# Designing an antibody against a DUF493 protein

How does an antibody grip a surface that mixes charged groups with hydrocarbon? Carboxylates need polar partners to replace the water they lose, while nearby leucines and isoleucines need close packing. Our target, a DUF493 domain-containing protein from Flavobacteriales, poses this problem at a site made mostly of helices and loops.

Target sequence: MQQNTKDETFYNRFHQQLLESNKWPCVYVFKFIIPSSDSNKGILLDLFENDKVEINVRASSNGKYTSISIVGKFESPEIIVHKHKQASKIPNIIQL

Starting antibody Fv: VH: EVKLVESGGGLVQPGGSLRLSCATSGFNSSIRSLAWVRQPPGKALEWLAFIENYTTDGTTDYSASVKGRFTISRDNSQSILYLQMNTLRAEDSATYYCARIRRYYGGNNYWGQGTLVTVSA VL: QVLMTQTPLSLPVSLGDQASISCRSSQSLLNDIGDNMLEWYLQKPGQSPKLLIYKASNRASGVPDRFSGSGSGTDFTLKISRVEAEDLGVYYCFQKPGSPFTFGGGTKLEIK

Here is the predicted structure of the unmutated complex.
Amino acid sequence: MQQNTKDETFYNRFHQQLLESNKWPCVYVFKFIIPSSDSNKGILLDLFENDKVEINVRASSNGKYTSISIVGKFESPEIIVHKHKQASKIPNIIQL
Amino acid sequence: EVKLVESGGGLVQPGGSLRLSCATSGFNSSIRSLAWVRQPPGKALEWLAFIENYTTDGTTDYSASVKGRFTISRDNSQSILYLQMNTLRAEDSATYYCARIRRYYGGNNYWGQGTLVTVSA
Amino acid sequence: QVLMTQTPLSLPVSLGDQASISCRSSQSLLNDIGDNMLEWYLQKPGQSPKLLIYKASNRASGVPDRFSGSGSGTDFTLKISRVEAEDLGVYYCFQKPGSPFTFGGGTKLEIK
């Protein structure tokens, strides 16, 4: 019943690090690796549909994984944390 | 504000071709999940085609009713979505809509006003 | 192709009544993260369709709370708790995880 405080604590620390390490707005690079799936790729890319970003999508050499790089200028660390939280819902996602 | 405006509809003979355009504006940048949907007079909506545009990947998909005859495409530099319609038939007569249809996140789908296509001898 | 069956085809009501519209899909609409990818649209005469409900139960921006969506998997329902004149028109369900995407046949909500 208290196990999820660490997840919220992690995002709070991440938010603080973003705030302290950068002047906002700033350029931020999201890097994701997902198991190759049109559905999960679509879910991830829809998350950024209203953001001004550049996106690169590349399949792994064996086709099992898809690497997605998303670069944009974002107004606040809260936006970055929100994107990472929403992306975490994708099964087996790696967020770099 | 997001805005979609269709154009290019009109009267065409069976077997003919027509290209519809959808001017899009108000999107922040690069990725769009865009679709064409039609509605014959007095009948239900029918989804026709879908395109996702990314810098390195662009997936298209079509309904069986138009696959092989219609081609969805996009000019990202002009923010225009196209539907090339070949080998037109009377049953293709409809109002054609373009729409932003998100695969997953909803709540802000957008539709144009439609453009009428009439296929008649 | 995912078939979407709506019932009834026509639903006559009096203003202030509750209305209920059913949509059944030939395949489950659950995606990999557990969301039902079913939408409800309203099309008023001479207008483009407007999104009412996404992910089976979430109201789109600006949609009154008298609209509610429910259901999971293959069976879905749209309810209108108190029908108003602005609610009249044709309602469509729509599925997104299947390729191709498909609409139901529509349900006309009209005055008795």

All structures and binding outcomes here are computed, not measured. Antibody residues are marked HC (heavy chain) or LC (light chain) and numbered sequentially along each chain; unmarked residues are the target's. Each mutant is built on and compared with the template, the best design so far.

## HC Tyr54→Gly

In CDR-H2, HC Tyr54 rests against the target's Leu45. With glycine, predicted affinity is lower. No reliable pose emerges, but removing the ring plausibly costs packing and loosens the loop.

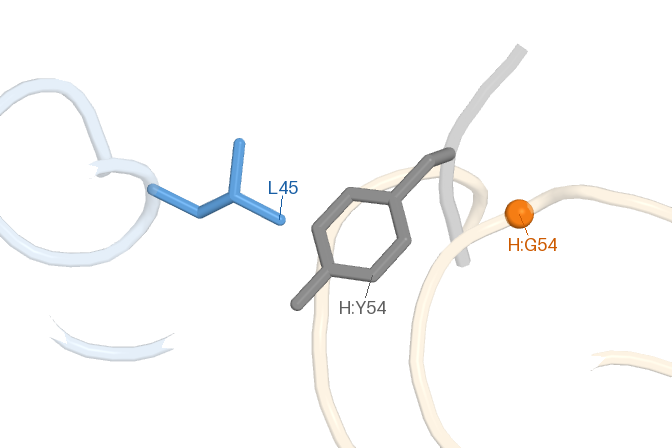
HC Tyr54→Gly near Leu45, with the old residue gray, the new orange and the target blue. Dashes in these pictures mark polar contacts in a single prediction; the description keeps to bonds found in a majority of the models.

## HC Ser29→Asp, HC Thr56→Met and HC Tyr104→Arg

HC Ser29 (CDR-H1) grazes Asp51, and HC Thr56 (CDR-H2) brushes Asn56 and Val57. HC Tyr104 (CDR-H3) lies against Ile43 and hydrogen-bonds through its backbone to Asp46. This mutant underperforms in silico. Its pose is uncertain, and no single mutation can be blamed.

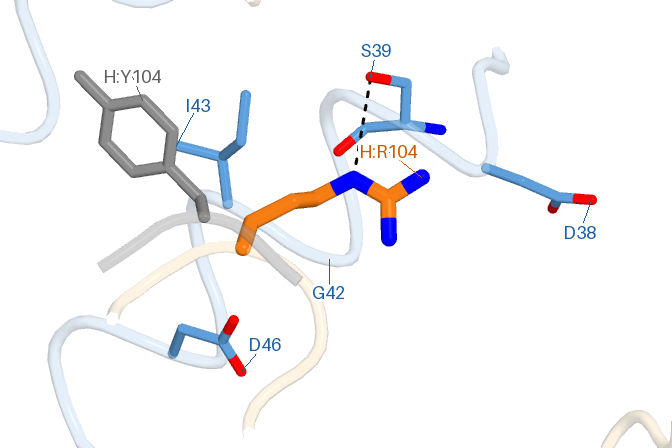
HC Tyr104→Arg near Gly42, Ile43 and Asp46.

## HC Thr55→Ile

HC Thr55, in CDR-H2, touches the target's Ile55 and hydrogen-bonds to its backbone. The mutation is predicted to destabilize the complex. The new geometry is unresolved, though losing threonine's hydroxyl may forfeit that bond.

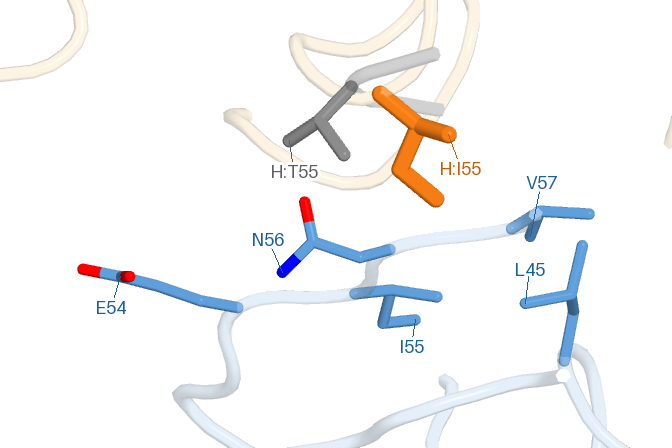
HC Thr55→Ile near Leu45, Ile55 and Val57.

## LC Ile33→Leu

LC Ile33, in CDR-L1, nestles against Lys89 and Ile90. Its isomer leucine ranks lower. Without a dependable pose, we can only suspect that the position of the branch matters.

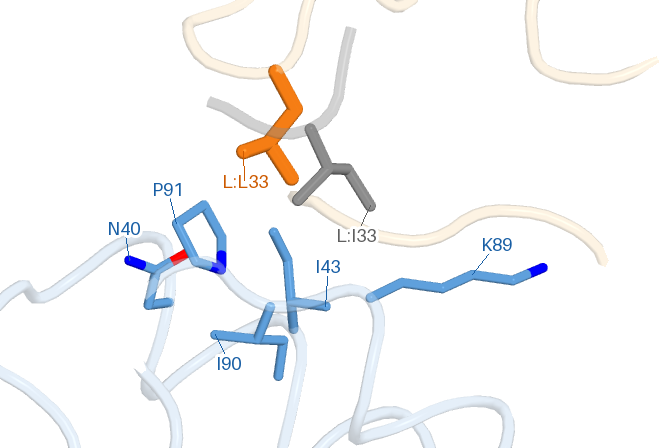
LC Ile33→Leu near Ile43, Lys89 and Ile90.

## HC Arg32→Pro

HC Arg32, in CDR-H1, hydrogen-bonds to the Glu49 backbone. The predicted effect of proline is positive, and this mutant becomes the template.

Proline makes no persistent target contact, while a backbone hydrogen bond to Asp46 passes from HC Arg103 to HC Tyr105. The ring may help indirectly, by restricting the loop's shape.

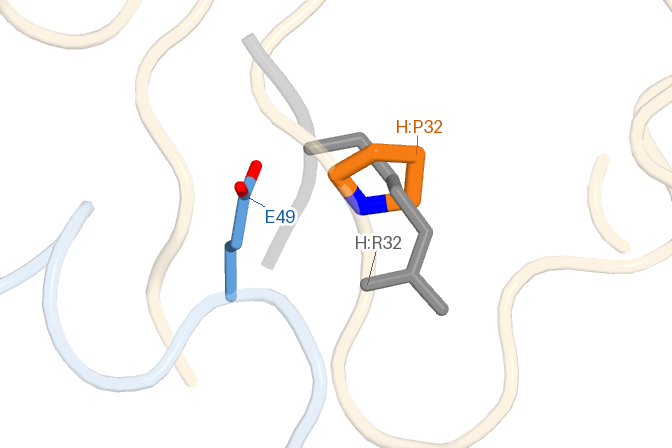
HC Arg32→Pro near Glu49.

## HC Asn53→Thr, HC Tyr105→Leu and LC Asp32→Asn

HC Asn53 (CDR-H2) skims Leu45 and Ile55. HC Tyr105 (CDR-H3), besides its backbone bond, contacts Asp46, Leu47 and Glu49. LC Asp32 (CDR-L1) hydrogen-bonds to Asn40 and touches Pro91. Predicted affinity is essentially unchanged, so the template stays.

In a shifted pose, HC Thr53 has no lasting contact, HC Leu105 retains the Asp46 and Leu47 interactions, and LC Asn32 bonds to Ser39 and Asn40. Leucine may supply much of the ring's nonpolar packing, although gains and losses could be cancelling.

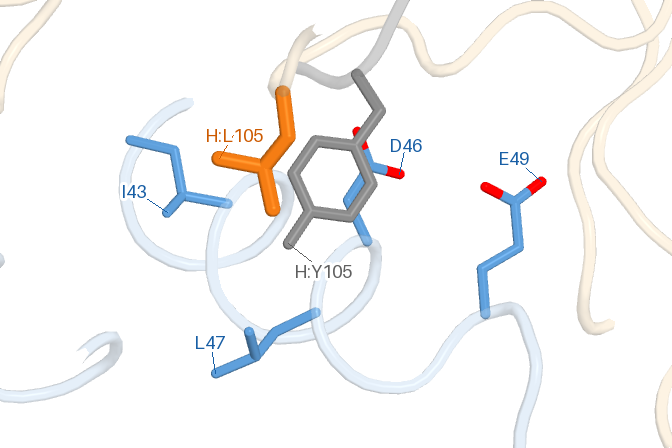
HC Tyr105→Leu near Asp46, Leu47 and Glu49.

## HC Asn28→Ser, HC Ser29→Arg and LC Pro97→Gln

HC Ser29 now leans on Lys52, whereas HC Asn28 (CDR-H1) and LC Pro97 (CDR-L3) have no regular target partner. The mutant ranks far higher, and all three mutations enter the template.

HC Ser28 stays unengaged, HC Arg29 only grazes Lys52, and LC Gln97 brushes Ser39. In CDR-H3, however, HC Arg100 gains packing against Glu49, and HC Arg102 moves its salt bridge from Glu49 to Asp46, also bonding to that residue's backbone. This rearrangement may explain the gain, which belongs to the mutations as a set.

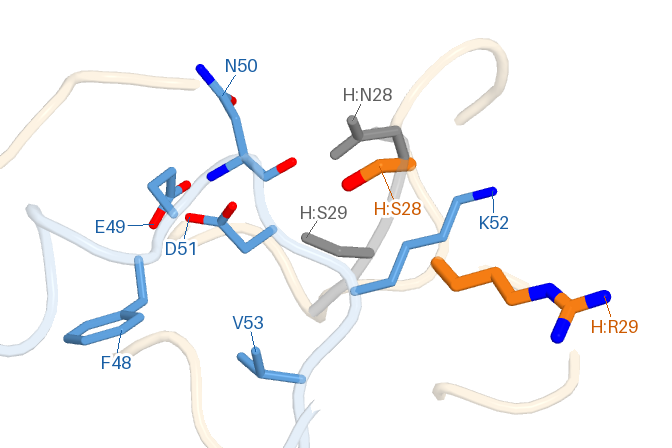
HC Ser29→Arg and HC Asn28→Ser near Asn50, Asp51 and Lys52.

## HC Ser28→Thr

HC Ser28 has no consistent contact with the target. Threonine outperforms it in silico and is carried forward. It forms no steady contact either, so the contacts leave this result unexplained.

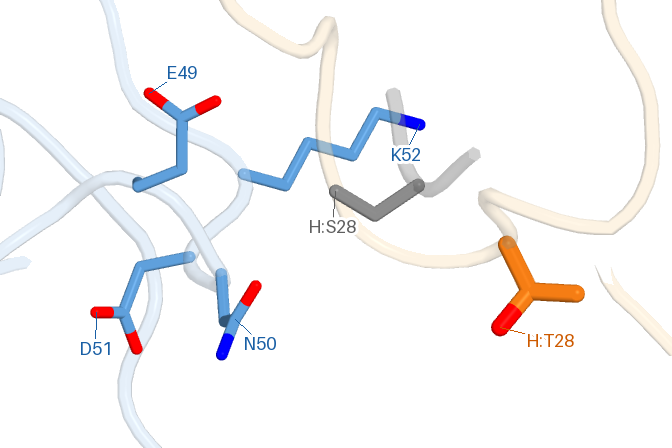
HC Ser28→Thr with Glu49, Asn50, Asp51 and Lys52.

## HC Ser33→Asn, HC Tyr104→Ala and LC Asp32→Val

HC Ser33 (CDR-H1) hydrogen-bonds to Glu49 through both backbone and side chain. HC Tyr104 engages Ile43 and Asp46, and LC Asp32 engages Asn40 and Pro91. Predicted affinity is much lower.

HC Asn33 disengages, HC Ala104 keeps only Ile43, and LC Val32 keeps only Pro91. Hydrogen bonds vanish at all three positions, and each loss may contribute.

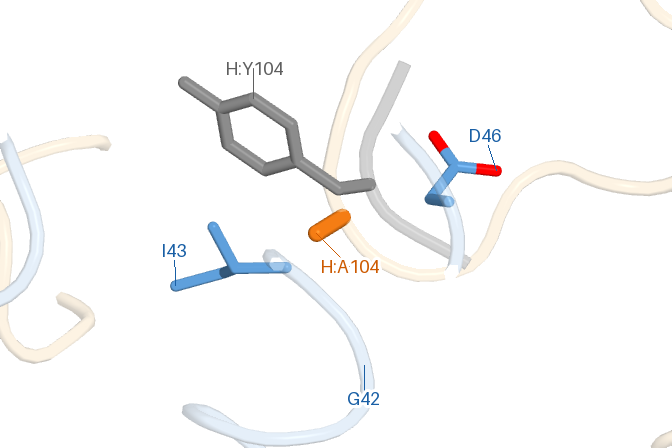
HC Tyr104→Ala near Gly42, Ile43 and Asp46.

## HC Ser33→His

Here HC Ser33, with its hydrogen bonds to Glu49, changes alone. The predicted effect is strongly negative. Histidine bonds to Asp46 instead, while HC Arg102 and HC Arg103 lose their packing there. The ring probably cannot fit where the small hydroxyl meets Glu49.

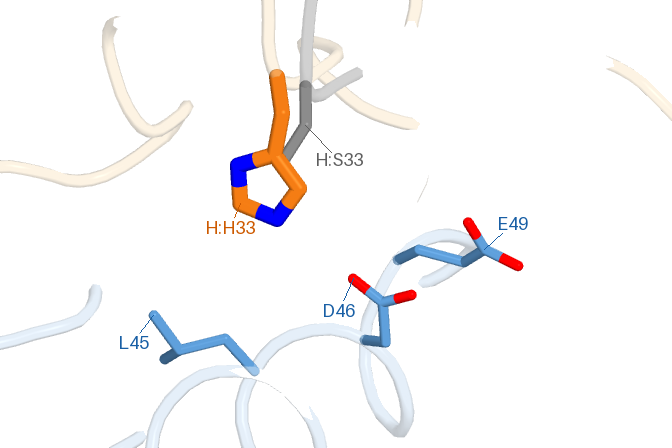
HC Ser33→His near Leu45, Asp46 and Glu49.

## HC Pro32→Arg, HC Tyr105→His and LC Asp32→Arg

HC Pro32 scarcely reaches Glu49, HC Tyr105 sits against Asp46 and Leu47, and LC Asp32 meets Asn40 and Pro91. This mutant ranks far lower and yields no trustworthy pose. Undoing the earlier proline may contribute, but the three effects cannot be separated.

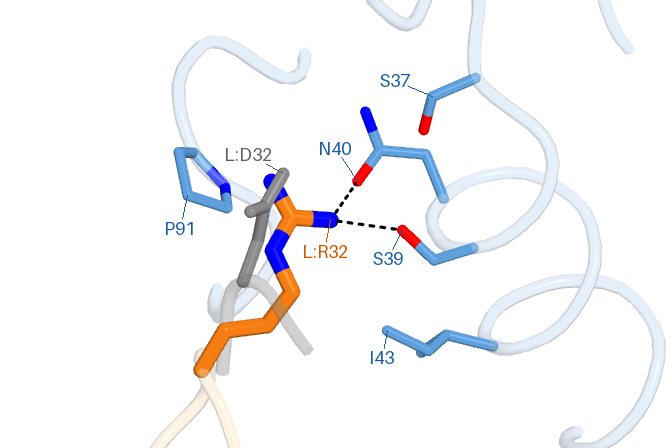
LC Asp32→Arg near Ser39, Asn40 and Pro91.

## HC Ser30→Asp

HC Ser30, in CDR-H1, hydrogen-bonds to the Glu49 backbone and touches Asn50. Aspartate is predicted to destabilize the complex severely.

It holds no steady contact, and bonds from HC Arg29 to Lys52 and HC Ser33 to Glu49 disappear. A carboxylate cannot donate a hydrogen bond as serine does, and this acidic target loop likely repels it.

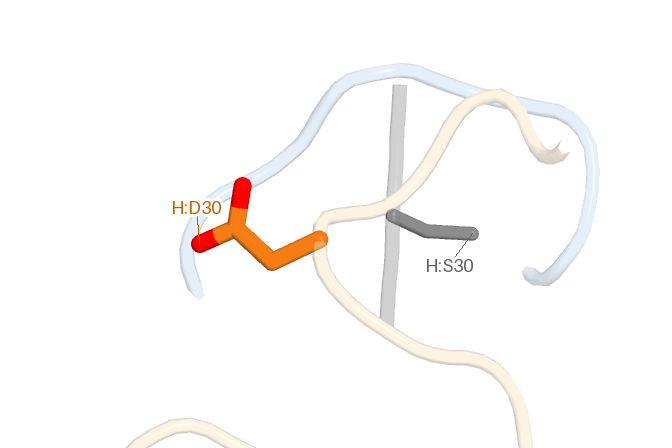
HC Ser30→Asp, with the previous binder superimposed on the new pose.

## HC Glu52→Ser, HC Asn53→Ile and HC Arg100→Met

In CDR-H2, HC Glu52 and HC Asn53 lightly touch Leu45 and its surroundings. HC Arg100 forms a salt bridge with Glu49 and a hydrogen bond with Asn50. The mutant greatly underperforms in silico.

Neither new CDR-H2 residue engages, methionine merely grazes Glu49, and HC Arg29 and HC Ser30 lose hydrogen bonds. The missing positive charge is a plausible cause, though it is not tested alone.

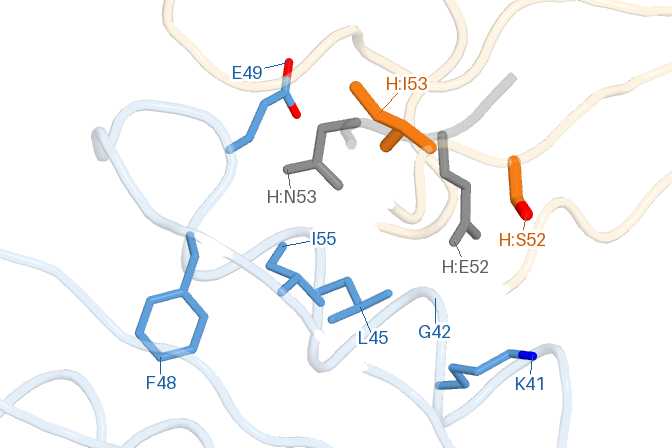
HC Asn53→Ile and HC Glu52→Ser near Lys41, Leu45 and Ile55.

## HC Tyr105→His

HC Tyr105 covers Asp46 and Leu47, with a backbone hydrogen bond to the former. Histidine ranks lower. It adds a hydrogen bond to Asp46 but loses Leu47, and some CDR-H1 contacts lapse. Since leucine keeps Leu47 in the earlier neutral mutant, nonpolar packing seems more valuable here than an extra polar bond.

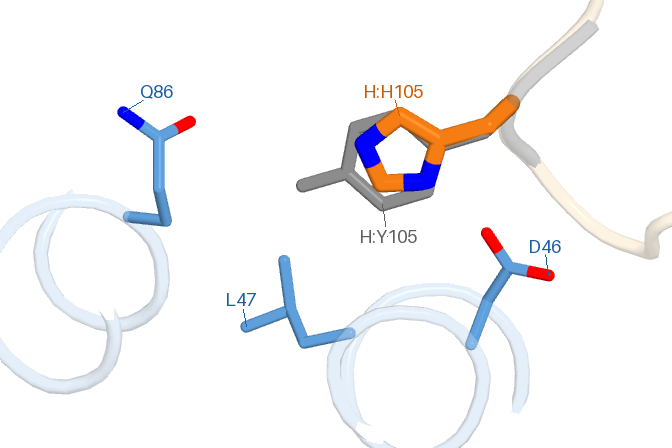
HC Tyr105→His near Asp46, Leu47 and Gln86.

## HC Tyr104→Ser

HC Tyr104 packs against Ile43 and Asp46, its backbone bonded to the latter. With serine, predicted affinity is far lower.

Serine keeps the Ile43 contact and backbone bond but trades packing against Asp46 for a hydrogen bond. Meanwhile, HC Ser33 releases Glu49 and HC Arg100 releases Asn50. Tyrosine's shape may therefore help seat the wider interface.

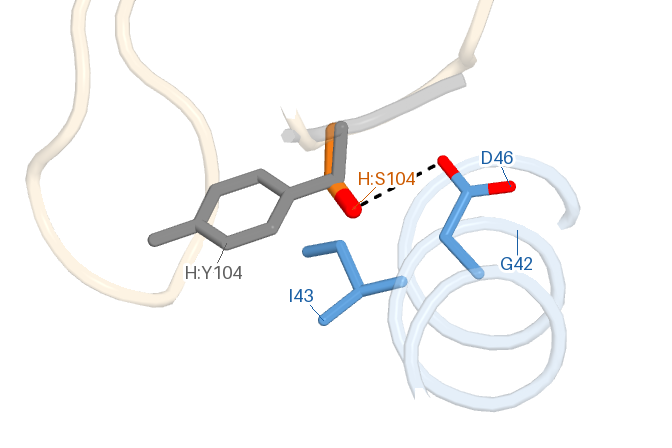
HC Tyr104→Ser near Gly42, Ile43 and Asp46.

## HC Arg103→Lys, HC Tyr104→Trp and HC Tyr105→Asp

HC Arg103 forms a salt bridge with Asp38 and bonds to its backbone, while the two tyrosines span Ile43, Asp46 and Leu47. The predicted effect is sharply negative.

The pose shifts: lysine loses Asp38, tryptophan reaches Leu47 but lacks the backbone bond to Asp46, and aspartate keeps only its backbone bond. Placing an acid beside Asp46 is probably costly, though any of the three mutations could matter.

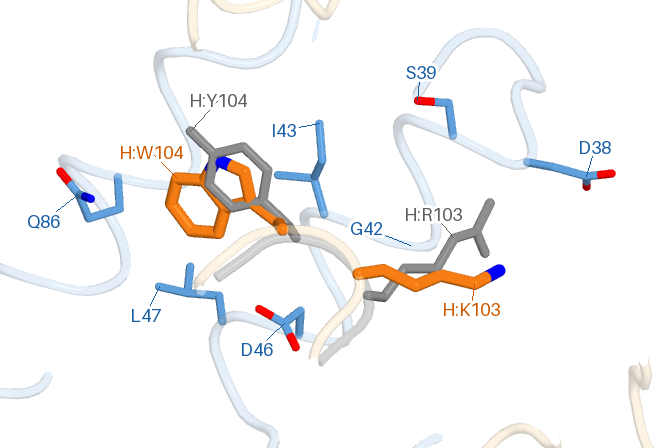
HC Tyr104→Trp and HC Arg103→Lys near Asp38, Ile43 and Asp46.

## What this target wants

The best design carries HC Asn28→Thr, HC Ser29→Arg, HC Arg32→Pro and LC Pro97→Gln. Its predicted affinity is far higher than the starting antibody's, and its interface is modelled with confidence.

Final sequence: VH: EVKLVESGGGLVQPGGSLRLSCATSGFTRSIPSLAWVRQPPGKALEWLAFIENYTTDGTTDYSASVKGRFTISRDNSQSILYLQMNTLRAEDSATYYCARIRRYYGGNNYWGQGTLVTVSA VL: QVLMTQTPLSLPVSLGDQASISCRSSQSLLNDIGDNMLEWYLQKPGQSPKLLIYKASNRASGVPDRFSGSGSGTDFTLKISRVEAEDLGVYYCFQKQGSPFTFGGGTKLEIK

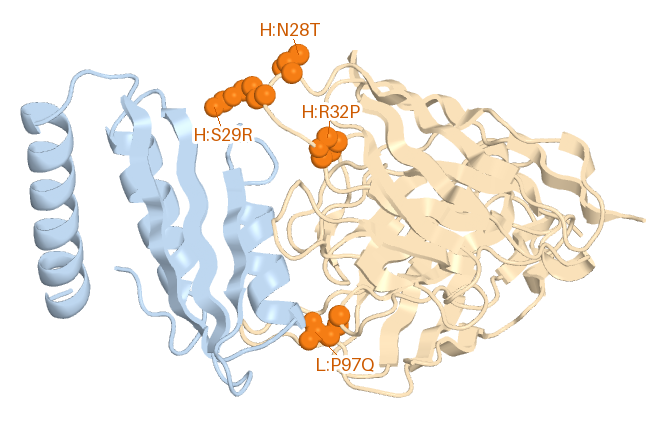
The final complex, with the target pale blue, the binder pale orange and the mutated side chains as orange spheres.

The predictions favor arginines facing the target's acids: HC Arg100 at Glu49, HC Arg102 at Asp46 and HC Arg103 at Asp38. Beside them, they favor tyrosine at HC position 104 and a side chain able to pack against Leu47 at HC position 105, either tyrosine or possibly leucine.

In CDR-H1, the small hydroxyl-bearing HC Ser30 and HC Ser33 suit Glu49, and HC Arg29 pairs backbone to backbone with Lys52. HC Thr28 and HC Pro32 are preferred despite little direct contact. Completing the modelled interface, LC Asn31 and LC Ile33 cover Ile43, while LC Asp32 and LC Gln97 hydrogen-bond to Asn40 and Ser39, respectively.

The predictions disfavor an acid at HC position 30, bulk at HC position 33 and a small residue at HC position 104. On the starting design, they also argue for keeping HC Tyr54, HC Thr55 and LC Ile33. Throughout, a new hydrogen bond to Asp46 appears a poor trade when it costs packing and the hold of CDR-H1 around Glu49.